# A helical minibinder against sarcosine oxidase subunit gamma

The starting design is a 75-residue minibinder that lays its first helix across the gamma subunit of sarcosine oxidase from an Actinomycetes bacterium. Nothing here is measured in a lab: structures and binding effects alike are computed predictions.

Target sequence: MTAEDLVAIERAQVSLRADPRSLPFEPPDPNTSATWSARDILWLGPDEWLVVGEAGSEGSIERELRDALAGQHHSIVDVSANRIAFDLTDGLDLLASGCGLDLDPNRWLPRMCAQSLFGGAQVILHQLDERTTRAFVRPSFAGYFVERLRISASVRS

Starting binder: NEAKERAREKRRAIILYIRMTQALRKLEEAIEKGKSKKEIEKLEKEYLKLKAELEKFLKEHGLNGDEDIGLHFNN

Here is the predicted structure of the unmutated complex.
């Protein structure tokens, strides 16, 4: 895979903070994700999740969460502008070149997610399936992220 | 609100820039490798399309590539 093959996309992103016992879904295990209402629920902490859906679905995600958590203490915030999503096919070796996470495919499995660094850029990584890794990157670091991947790919080939 | 909408606009501009530079690099590689004229023309059309889309978006939203989104168009 080359850096020119990564795909920059928009995804709806909603930050959810709530008591895990009040959720309309079974909370995923630490550093894993689950599917709810055709969205991905990424575990970010004991009371924090990132809800990811199709671009433009931010409002429906917020509405569904508010309806499900009515009467419960929560925070629901549209954070879609905070990160660009990059989908990398067969990109784990390139990511490992700048990331301290153990991205061995025997230990980094589909539905896993984690907050980490890629070089100097904060990233959220989400393994969508056996081949596709999604990296969420702050827009101000997006150029850095792409360039570092490109340089790493050129050295390895 | 206005600040949130501005952040979305800047994010979109950065995405468009990245897509344009990816298309440019594919075109440059195809030229360097001596690909067919037909393939080079297809890649050039794609690059020019993405460049025009970015320029239109920046103008429509009052964005400056260097100043507002921190991109270096001359790199």
């Amino acid at each position: 895979m080359t850096a020119e093959d990564l795909v920059a996309i928009e995804r709806a992103q909603v930050s959810l903070r709530a008591d895990p016992r009040s959720l309309p879904f079974e909370p995923p295990d630490p550093n894993t994700s689950a599917t709810w209402s055709a969205r991905d629920i990424l575990w970010l902490g004991p009371d924090e999740w990132l809800v990811v859906g199709e671009a433009g679905s931010e409002g429906s995600i917020e509405r569904e969460l508010r309806d499900a958590l009515a009467g419960q203490h929560h925070s629901i915030v549209d954070v879609s502008a905070n990160r660009i999503a990059f989908d990398l096919t067969d990109g784990l070796d390139l990511l490992a070149s700048g990331c301290g996470l153990d991205l061995d495919p025997n230990r980094w499995l589909p539905r896993m997610c984690a907050q980490s660094l890629f070089g100097g850029a904060q990233v959220i990584l989400h393994q969508l399936d056996e081949r596709t890794t999604r990296a969420f990157v702050r827009p101000s670091f997006a150029g850095y992220f792409v360039e570092r991947l490109r340089i790493s790919a050129s050295v390895r080939s | 609100n206005e600040a949130k909408e501005r952040a979305r606009e800047k994010r979109r501009a950065i995405i468009l820039y990245i897509r344009m530079t990816q298309a440019l690099r594919k075109l440059e590689e195809a030229i360097e490798k001596g690909k067919s004229k037909k393939e080079i023309e297809k890649l050039e059309k794609e690059y020019l399309k993405l460049k025009a889309e970015l320029e239109k978006f920046l103008k429509e939203h009052g964005l400056n590539g260097d100043e507002d989104i921190g991109l270096h168009f001359n790199n």

Early in that helix, binder Arg8 forms a salt bridge with target Asp78, while binder Arg11 and Arg12 pair with target Glu10. In the middle, binder Ile14, Ile15 and Ile18 cover a largely hydrophobic patch that includes target Ile84, Phe86, Pro139 and Val146. Farther along, binder Arg19 and Gln22 hydrogen-bond to the target's backbone, and binder Arg25 and Lys26 meet its charged surface.

Each design is made from, and compared with, the best one so far, called the parent sequence. All changes are in the binder.

## The first helix around target Glu10 and Asp78

Q: What happens on changing arginine 12 to lysine and isoleucine 15 to valine?

A: The design ranks lower. Lys12 still touches target Glu10 but lacks the salt bridge. The shorter Val15 keeps target Ile84 and trades Glu10 for Ala8, while binder Ile14 loses target Pro139. Either change could be responsible.

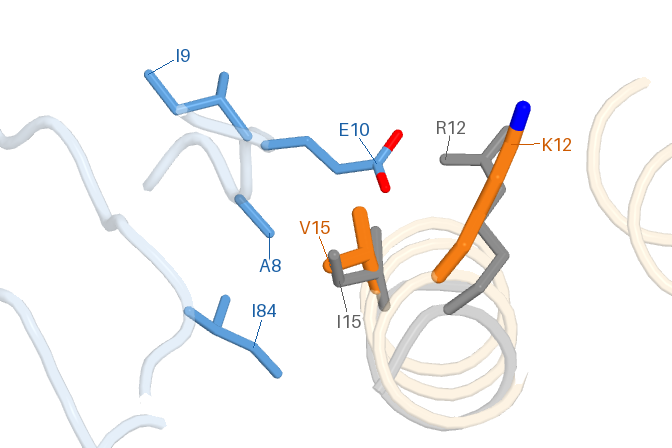
Isoleucine 15 to valine and arginine 12 to lysine, with old side chains gray, new ones orange, and target Ala8, Glu10 and Ile84 blue. The close-ups each come from a single predicted structure, whose polar contacts are dashed; only those that persist from model to model count as bonds in the text.

Q: What about arginine 11 to asparagine?

A: This is predicted to bind better and becomes the parent sequence. Asn11 keeps arginine's packing against target Ile84 and Pro139, but hydrogen-bonds to the backbone of Ala81 instead of Ser80. Binder positions 11 and 12 both lose their salt bridges to target Glu10, and binder Ile15 gains target Ile9. A compact amide's fit may matter more here than charge pairing.

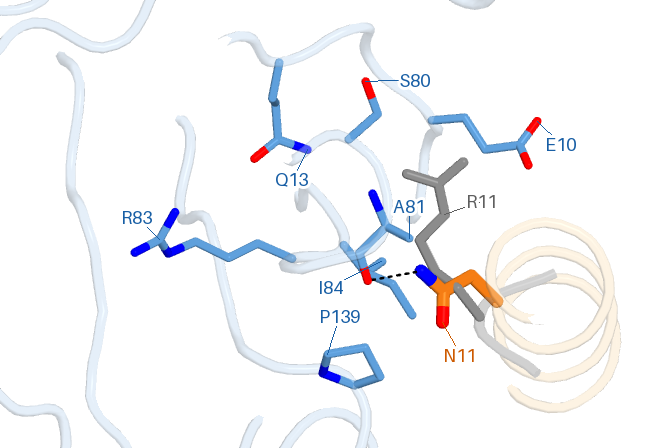
Arginine 11 to asparagine, with target Glu10, Ser80, Ala81, Ile84 and Pro139.

Q: How does lysine 4 to leucine fare?

A: It ranks about level and is not kept. Lysine only grazes target Asp78, and leucine only grazes Asp78 and Ala81, so there is probably little to gain or lose. Binder Arg12 recovers its salt bridge to target Glu10 without evident benefit.

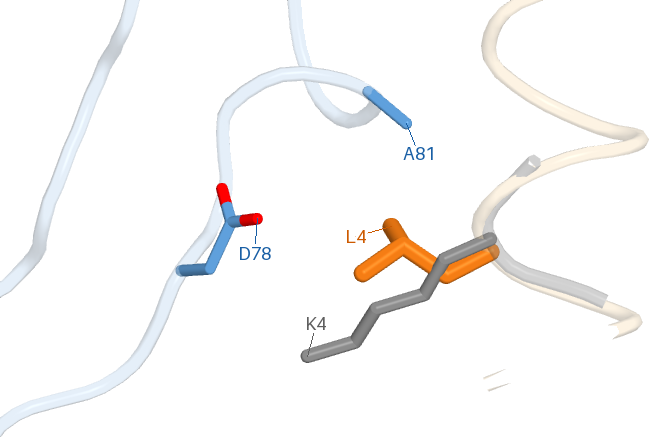
Lysine 4 to leucine, with target Asp78 and Ala81.

Q: What follows from glutamate 9 to glutamine with asparagine 11 to serine?

A: The pair is predicted to be harmful. Position 9 has no lasting contact with the target in either form. Ser11 lacks the hydrogen bond to target Ala81 and scarcely reaches Ile84 and Pro139, and binder Ile15 loses target Ile9. Serine may be too short, though it is not tested alone.

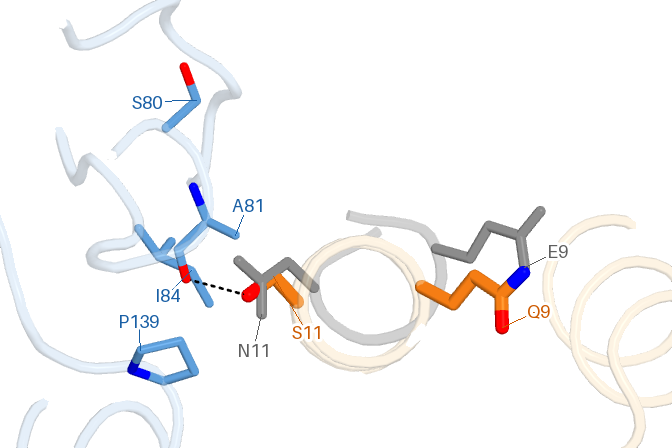
Asparagine 11 to serine and glutamate 9 to glutamine, with target Ala81, Ile84 and Pro139.

Q: What if lysine 4 to histidine, arginine 12 to lysine and arginine 19 to phenylalanine come together?

A: Predicted binding worsens. His4 rests on target Asp78 and Lys12 pairs with target Glu10, but Phe19 exchanges a hydrogen bond to the target's Ala8 backbone for contact with Val7. The binder shifts, and its Ile15 loses target Ile9 and Glu10 while its Ile18 leaves target Phe86. That disturbed packing plausibly outweighs the new contacts.

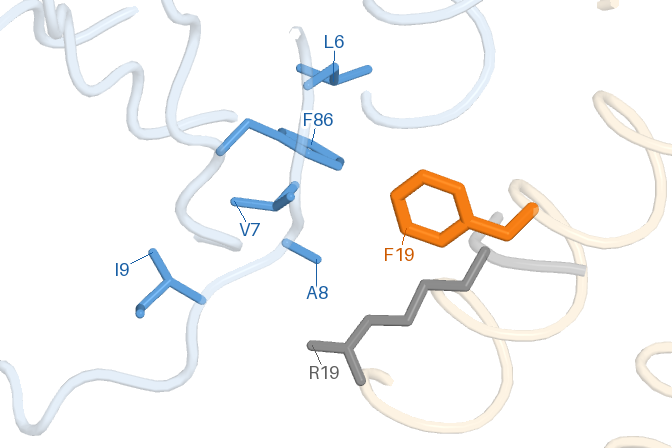
Arginine 19 to phenylalanine, with target Val7, Ala8, Ile9 and Phe86.

Q: How do asparagine 11 to arginine and isoleucine 15 to leucine compare?

A: They rank below the parent sequence. Leu15 touches the same residues as isoleucine, and binder Arg11 and Arg12 regain salt bridges to target Glu10. However, the hydrogen bond to target Ala81 goes, binder Arg8 loses a salt bridge with target Glu58, and binder Ile18 loses target Val146. Again, pairing with Glu10 seems insufficient compensation.

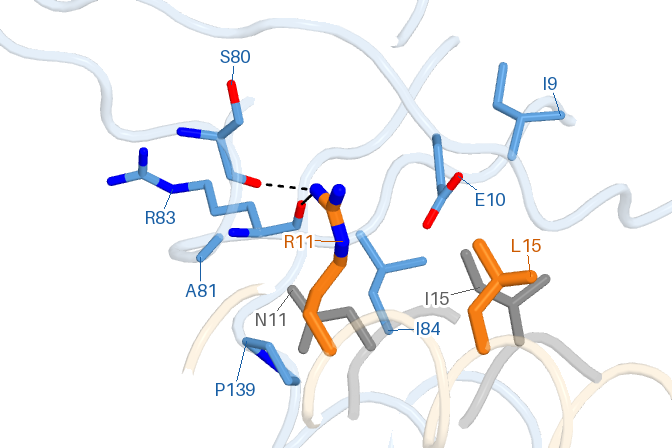
Asparagine 11 to arginine and isoleucine 15 to leucine, with target Ile9, Glu10, Ala81 and Ile84.

## The edges of the interface and the supporting helices

Q: What comes of lysine 4 to histidine with phenylalanine 73 to tryptophan?

A: The changes are predicted to be harmless, but are not carried forward. His4 only brushes target Asp78 and Ala81. In the third helix, Trp73 gives up phenylalanine's contact with target Gly143, while binder Arg8 picks up target Ala81.

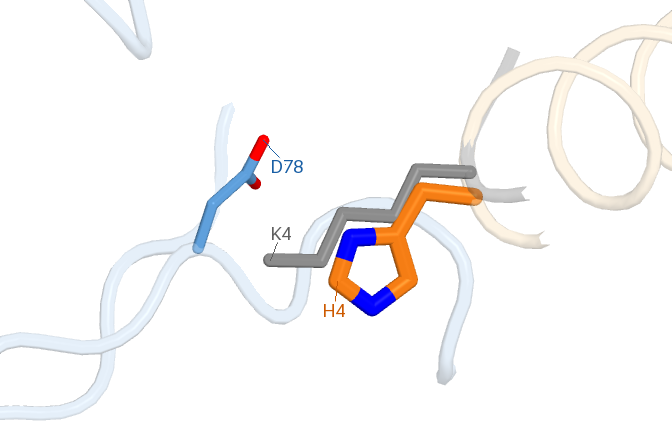
Lysine 4 to histidine, with target Asp78.

Q: And arginine 8 to lysine with lysine 26 to arginine?

A: This design ranks higher, and both changes enter the parent sequence. Where Arg8 pairs only with target Glu58, Lys8 bridges Glu58 and Asp78 and leans on Ala81. Arg26 keeps the contact with target Glu4 and adds a hydrogen bond to its backbone. Charge is unchanged, so geometry is the likely reason, though the credit cannot be divided.

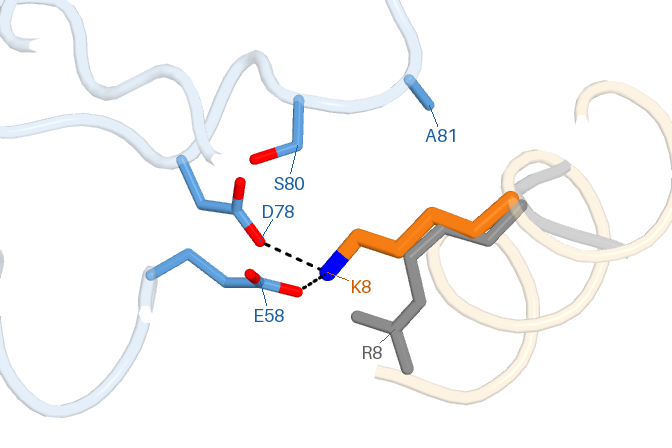
Arginine 8 to lysine, with target Glu58, Asp78 and Ala81.

Q: What does leucine 43 to alanine do?

A: The ranking hardly moves, and leucine stays. Neither side chain at this second-helix position makes steady contact with the target, which probably explains the indifference.

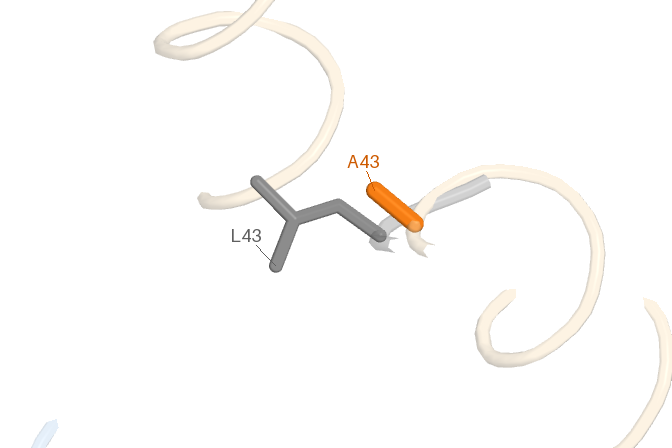
Leucine 43 to alanine, with no target residue near enough to draw.

## The hydrophobic patch and its surroundings

Q: How do isoleucine 14 to valine and arginine 19 to tyrosine fare?

A: They are predicted to bind worse. Val14 still meets target Ile84, and Tyr19 keeps the backbone hydrogen bond to target Ala8 while also resting against it. Binder Arg12 loses contact with target Glu10, but the contacts offer no clear explanation.

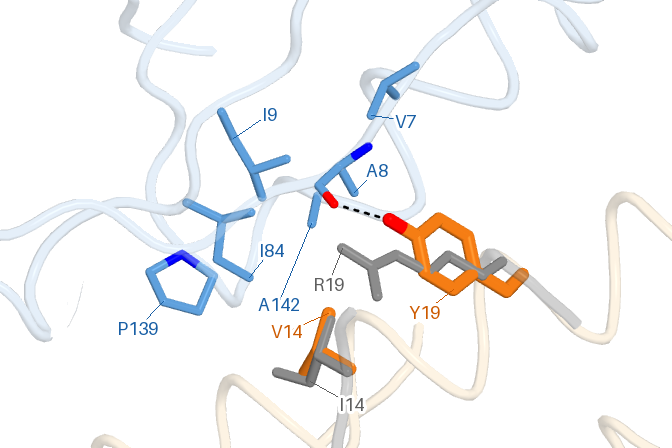
Isoleucine 14 to valine and arginine 19 to tyrosine, with target Ala8, Ile84 and Pro139.

Q: What is the effect of leucine 71 to proline?

A: It is predicted to be neutral and is not adopted here. Proline often disrupts helices, but this position lies near the binder's end, and neither residue engages the target consistently.

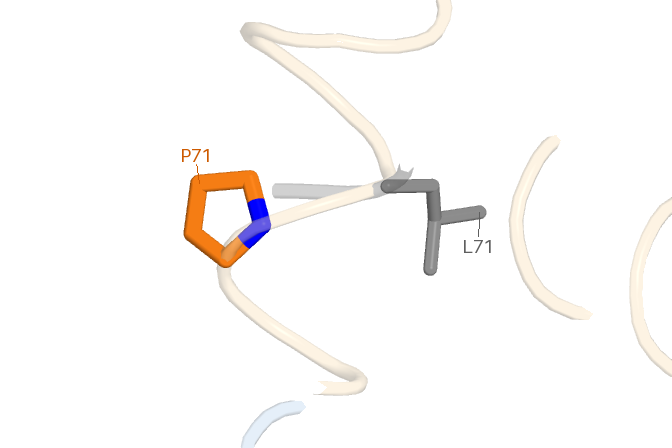
Leucine 71 to proline, with the old binder laid onto the new pose and no target residue near enough to draw.

Q: What happens with isoleucine 15 to glycine and isoleucine 18 to phenylalanine?

A: The design ranks far lower. In the parent sequence, Ile15 sits against target Ala8, Ile9, Glu10 and Ile84, and Ile18 against target Phe86 and Val146. The new binder cannot be placed reliably, so its contacts are unknown. Glycine may leave a cavity and loosen the helix, and phenylalanine may crowd the patch.

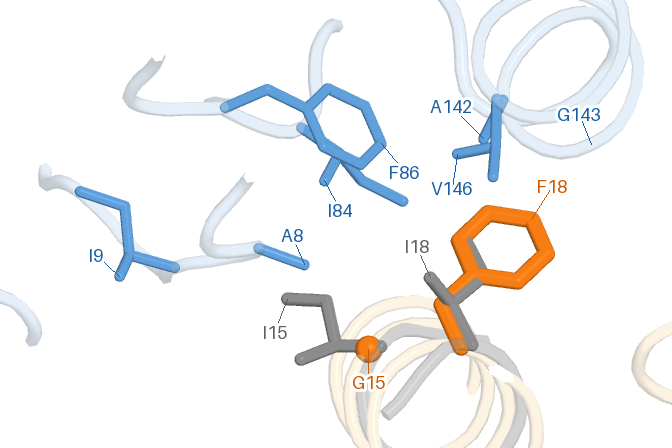
Isoleucine 15 to glycine and isoleucine 18 to phenylalanine, laid onto the earlier pose, with target Ile9, Ile84, Phe86 and Val146.

## Polar contacts along the first helix

Q: What about arginine 25 to glutamate?

A: It ranks about the same, so arginine remains. Glu25 turns a like-charge encounter with target Arg150 into a salt bridge. But it gives up contact with target Glu4, and binder Arg26 loses its hydrogen bond there, so the effects may cancel.

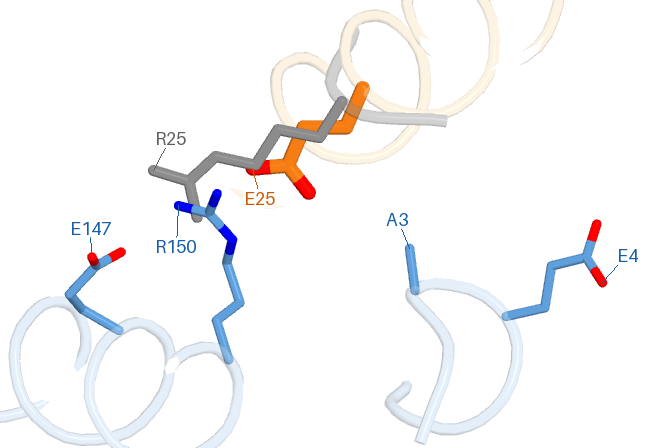
Arginine 25 to glutamate, with target Glu4, Glu147 and Arg150.

Q: How does asparagine 11 to lysine compare?

A: This single change is predicted to be very harmful. Lys11 hydrogen-bonds to the target backbone at Ser80 and Arg83 instead of Ala81, and leaves Pro139. Binder Lys4 and Gln22 lose backbone hydrogen bonds to target Asp78 and Ala3, respectively, and binder Ile15 loses target Ile9. The longer side chain may unsettle the whole helix.

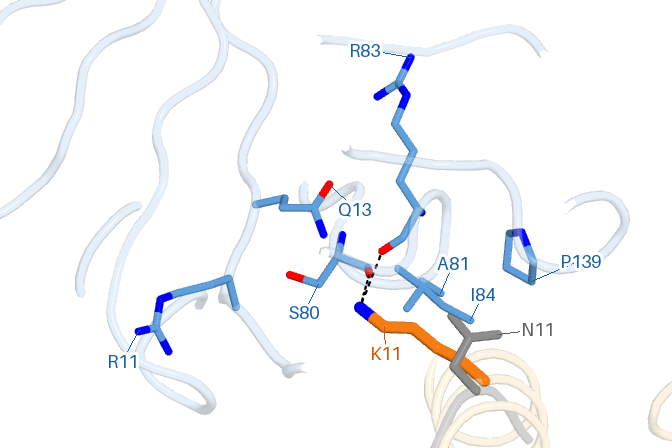
Asparagine 11 to lysine, with target Ser80, Ala81, Arg83 and Pro139.

Q: What if lysine 8, asparagine 11 and arginine 26 all change to tyrosine?

A: The design is predicted to bind far worse. Tyr8 replaces the salt bridges to target Glu58 and Asp78 with hydrogen bonds, Tyr11 lacks the bond to the target's Ala81 backbone, and Tyr26 moves from target Glu4 to Thr2 and Ala3. Despite some gains elsewhere, binder Ile15 loses target Ile9 and binder Ile18 loses target Val146. No single tyrosine can be assigned the blame.

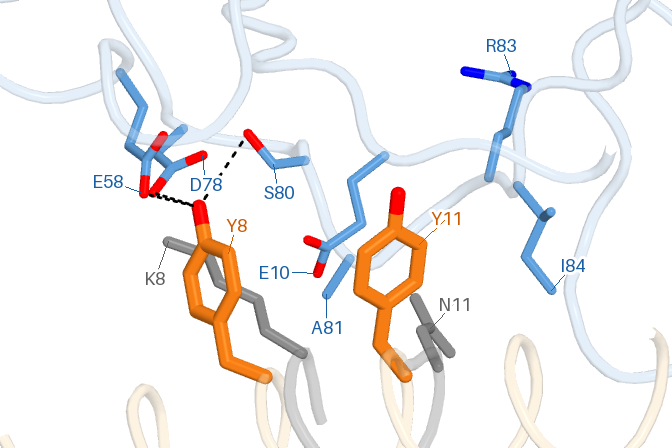
Asparagine 11 to tyrosine and lysine 8 to tyrosine, with target Glu58, Asp78, Ala81 and Ile84.

## Around target Pro139 and Gly143

Q: What comes of glutamate 53 to lysine, leucine 71 to proline and phenylalanine 73 to methionine?

A: Together they are predicted to be helpful, and all join the parent sequence. Positions 53 and 71 have no steady target contact before or after. Met73 settles on target Gly143, which Phe73 no longer reliably touches at this stage. Binder His72 now lies against target Pro139 and Ser140 and forms a backbone-to-backbone hydrogen bond with Gly143. This added foothold may explain the gain. Pro71 alone is neutral, but could contribute in combination.

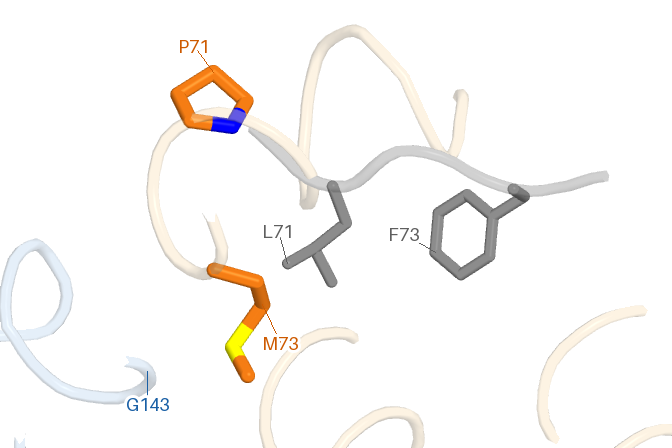
Phenylalanine 73 to methionine and leucine 71 to proline, with target Gly143 and the old binder laid onto the new pose.

Q: And asparagine 11 to phenylalanine with isoleucine 18 to threonine?

A: The pair ranks far below the parent sequence. No trustworthy arrangement of the complex emerges, so any explanation is inference. Phenylalanine's side chain cannot reproduce the hydrogen bond to target Ala81, and the smaller, polar threonine probably covers target Ala8, Phe86 and Val146 less well.

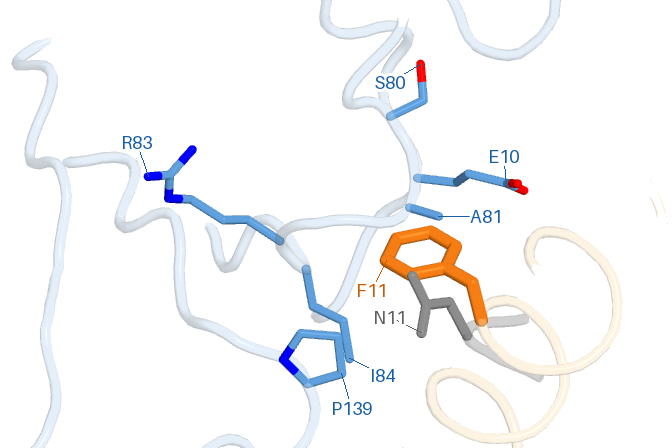
Asparagine 11 to phenylalanine, with target Ala81, Ile84 and Pro139.

## What this target wants from a binder

The best design carries arginine 8 to lysine, arginine 11 to asparagine, lysine 26 to arginine, glutamate 53 to lysine, leucine 71 to proline and phenylalanine 73 to methionine. It ranks far above the start, with a confidently predicted interface.

Final binder: NEAKERAKEKNRAIILYIRMTQALRRLEEAIEKGKSKKEIEKLEKEYLKLKAKLEKFLKEHGLNGDEDIGPHMNN

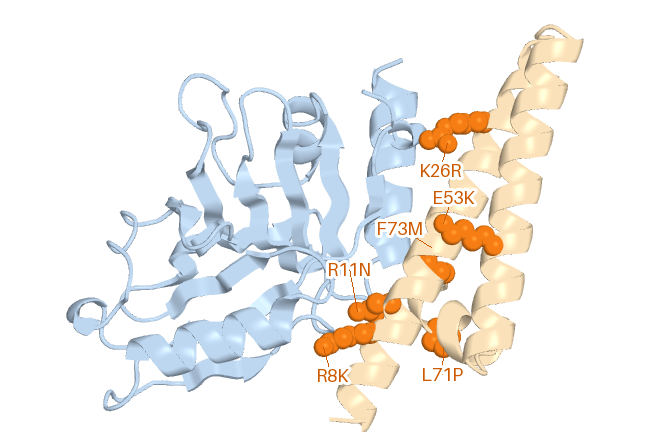
The whole final complex, with the target pale blue, the binder pale orange and side chains that differ from the start as orange spheres.

The predictions favor a helix anchored by asparagine at binder position 11, bonding to the backbone of target Ala81 while fitting against Ile84 and Pro139. Arginine ranks lower there and lysine far lower. Designs with serine or an aromatic residue also fall behind, though always alongside other changes.

In the middle, they favor keeping binder Ile14, Ile15 and Ile18 over the hydrophobic patch, with Arg12 beside target Glu10 and Arg19 and Gln22 bonding to the target's backbone. At the ends, the preferred combination is binder Lys8 between target Glu58 and Asp78, and binder Arg26 at target Glu4. A further foothold, with binder His72 and Met73 around target Gly143, also appears useful.

Binder positions 4, 25 and 43 tolerate the changes tried. The predictions argue against combinations that shrink the central isoleucines or put aromatic rings on the first helix's binding face, and against assuming that an extra salt bridge will repay a loss of packing or backbone hydrogen bonds.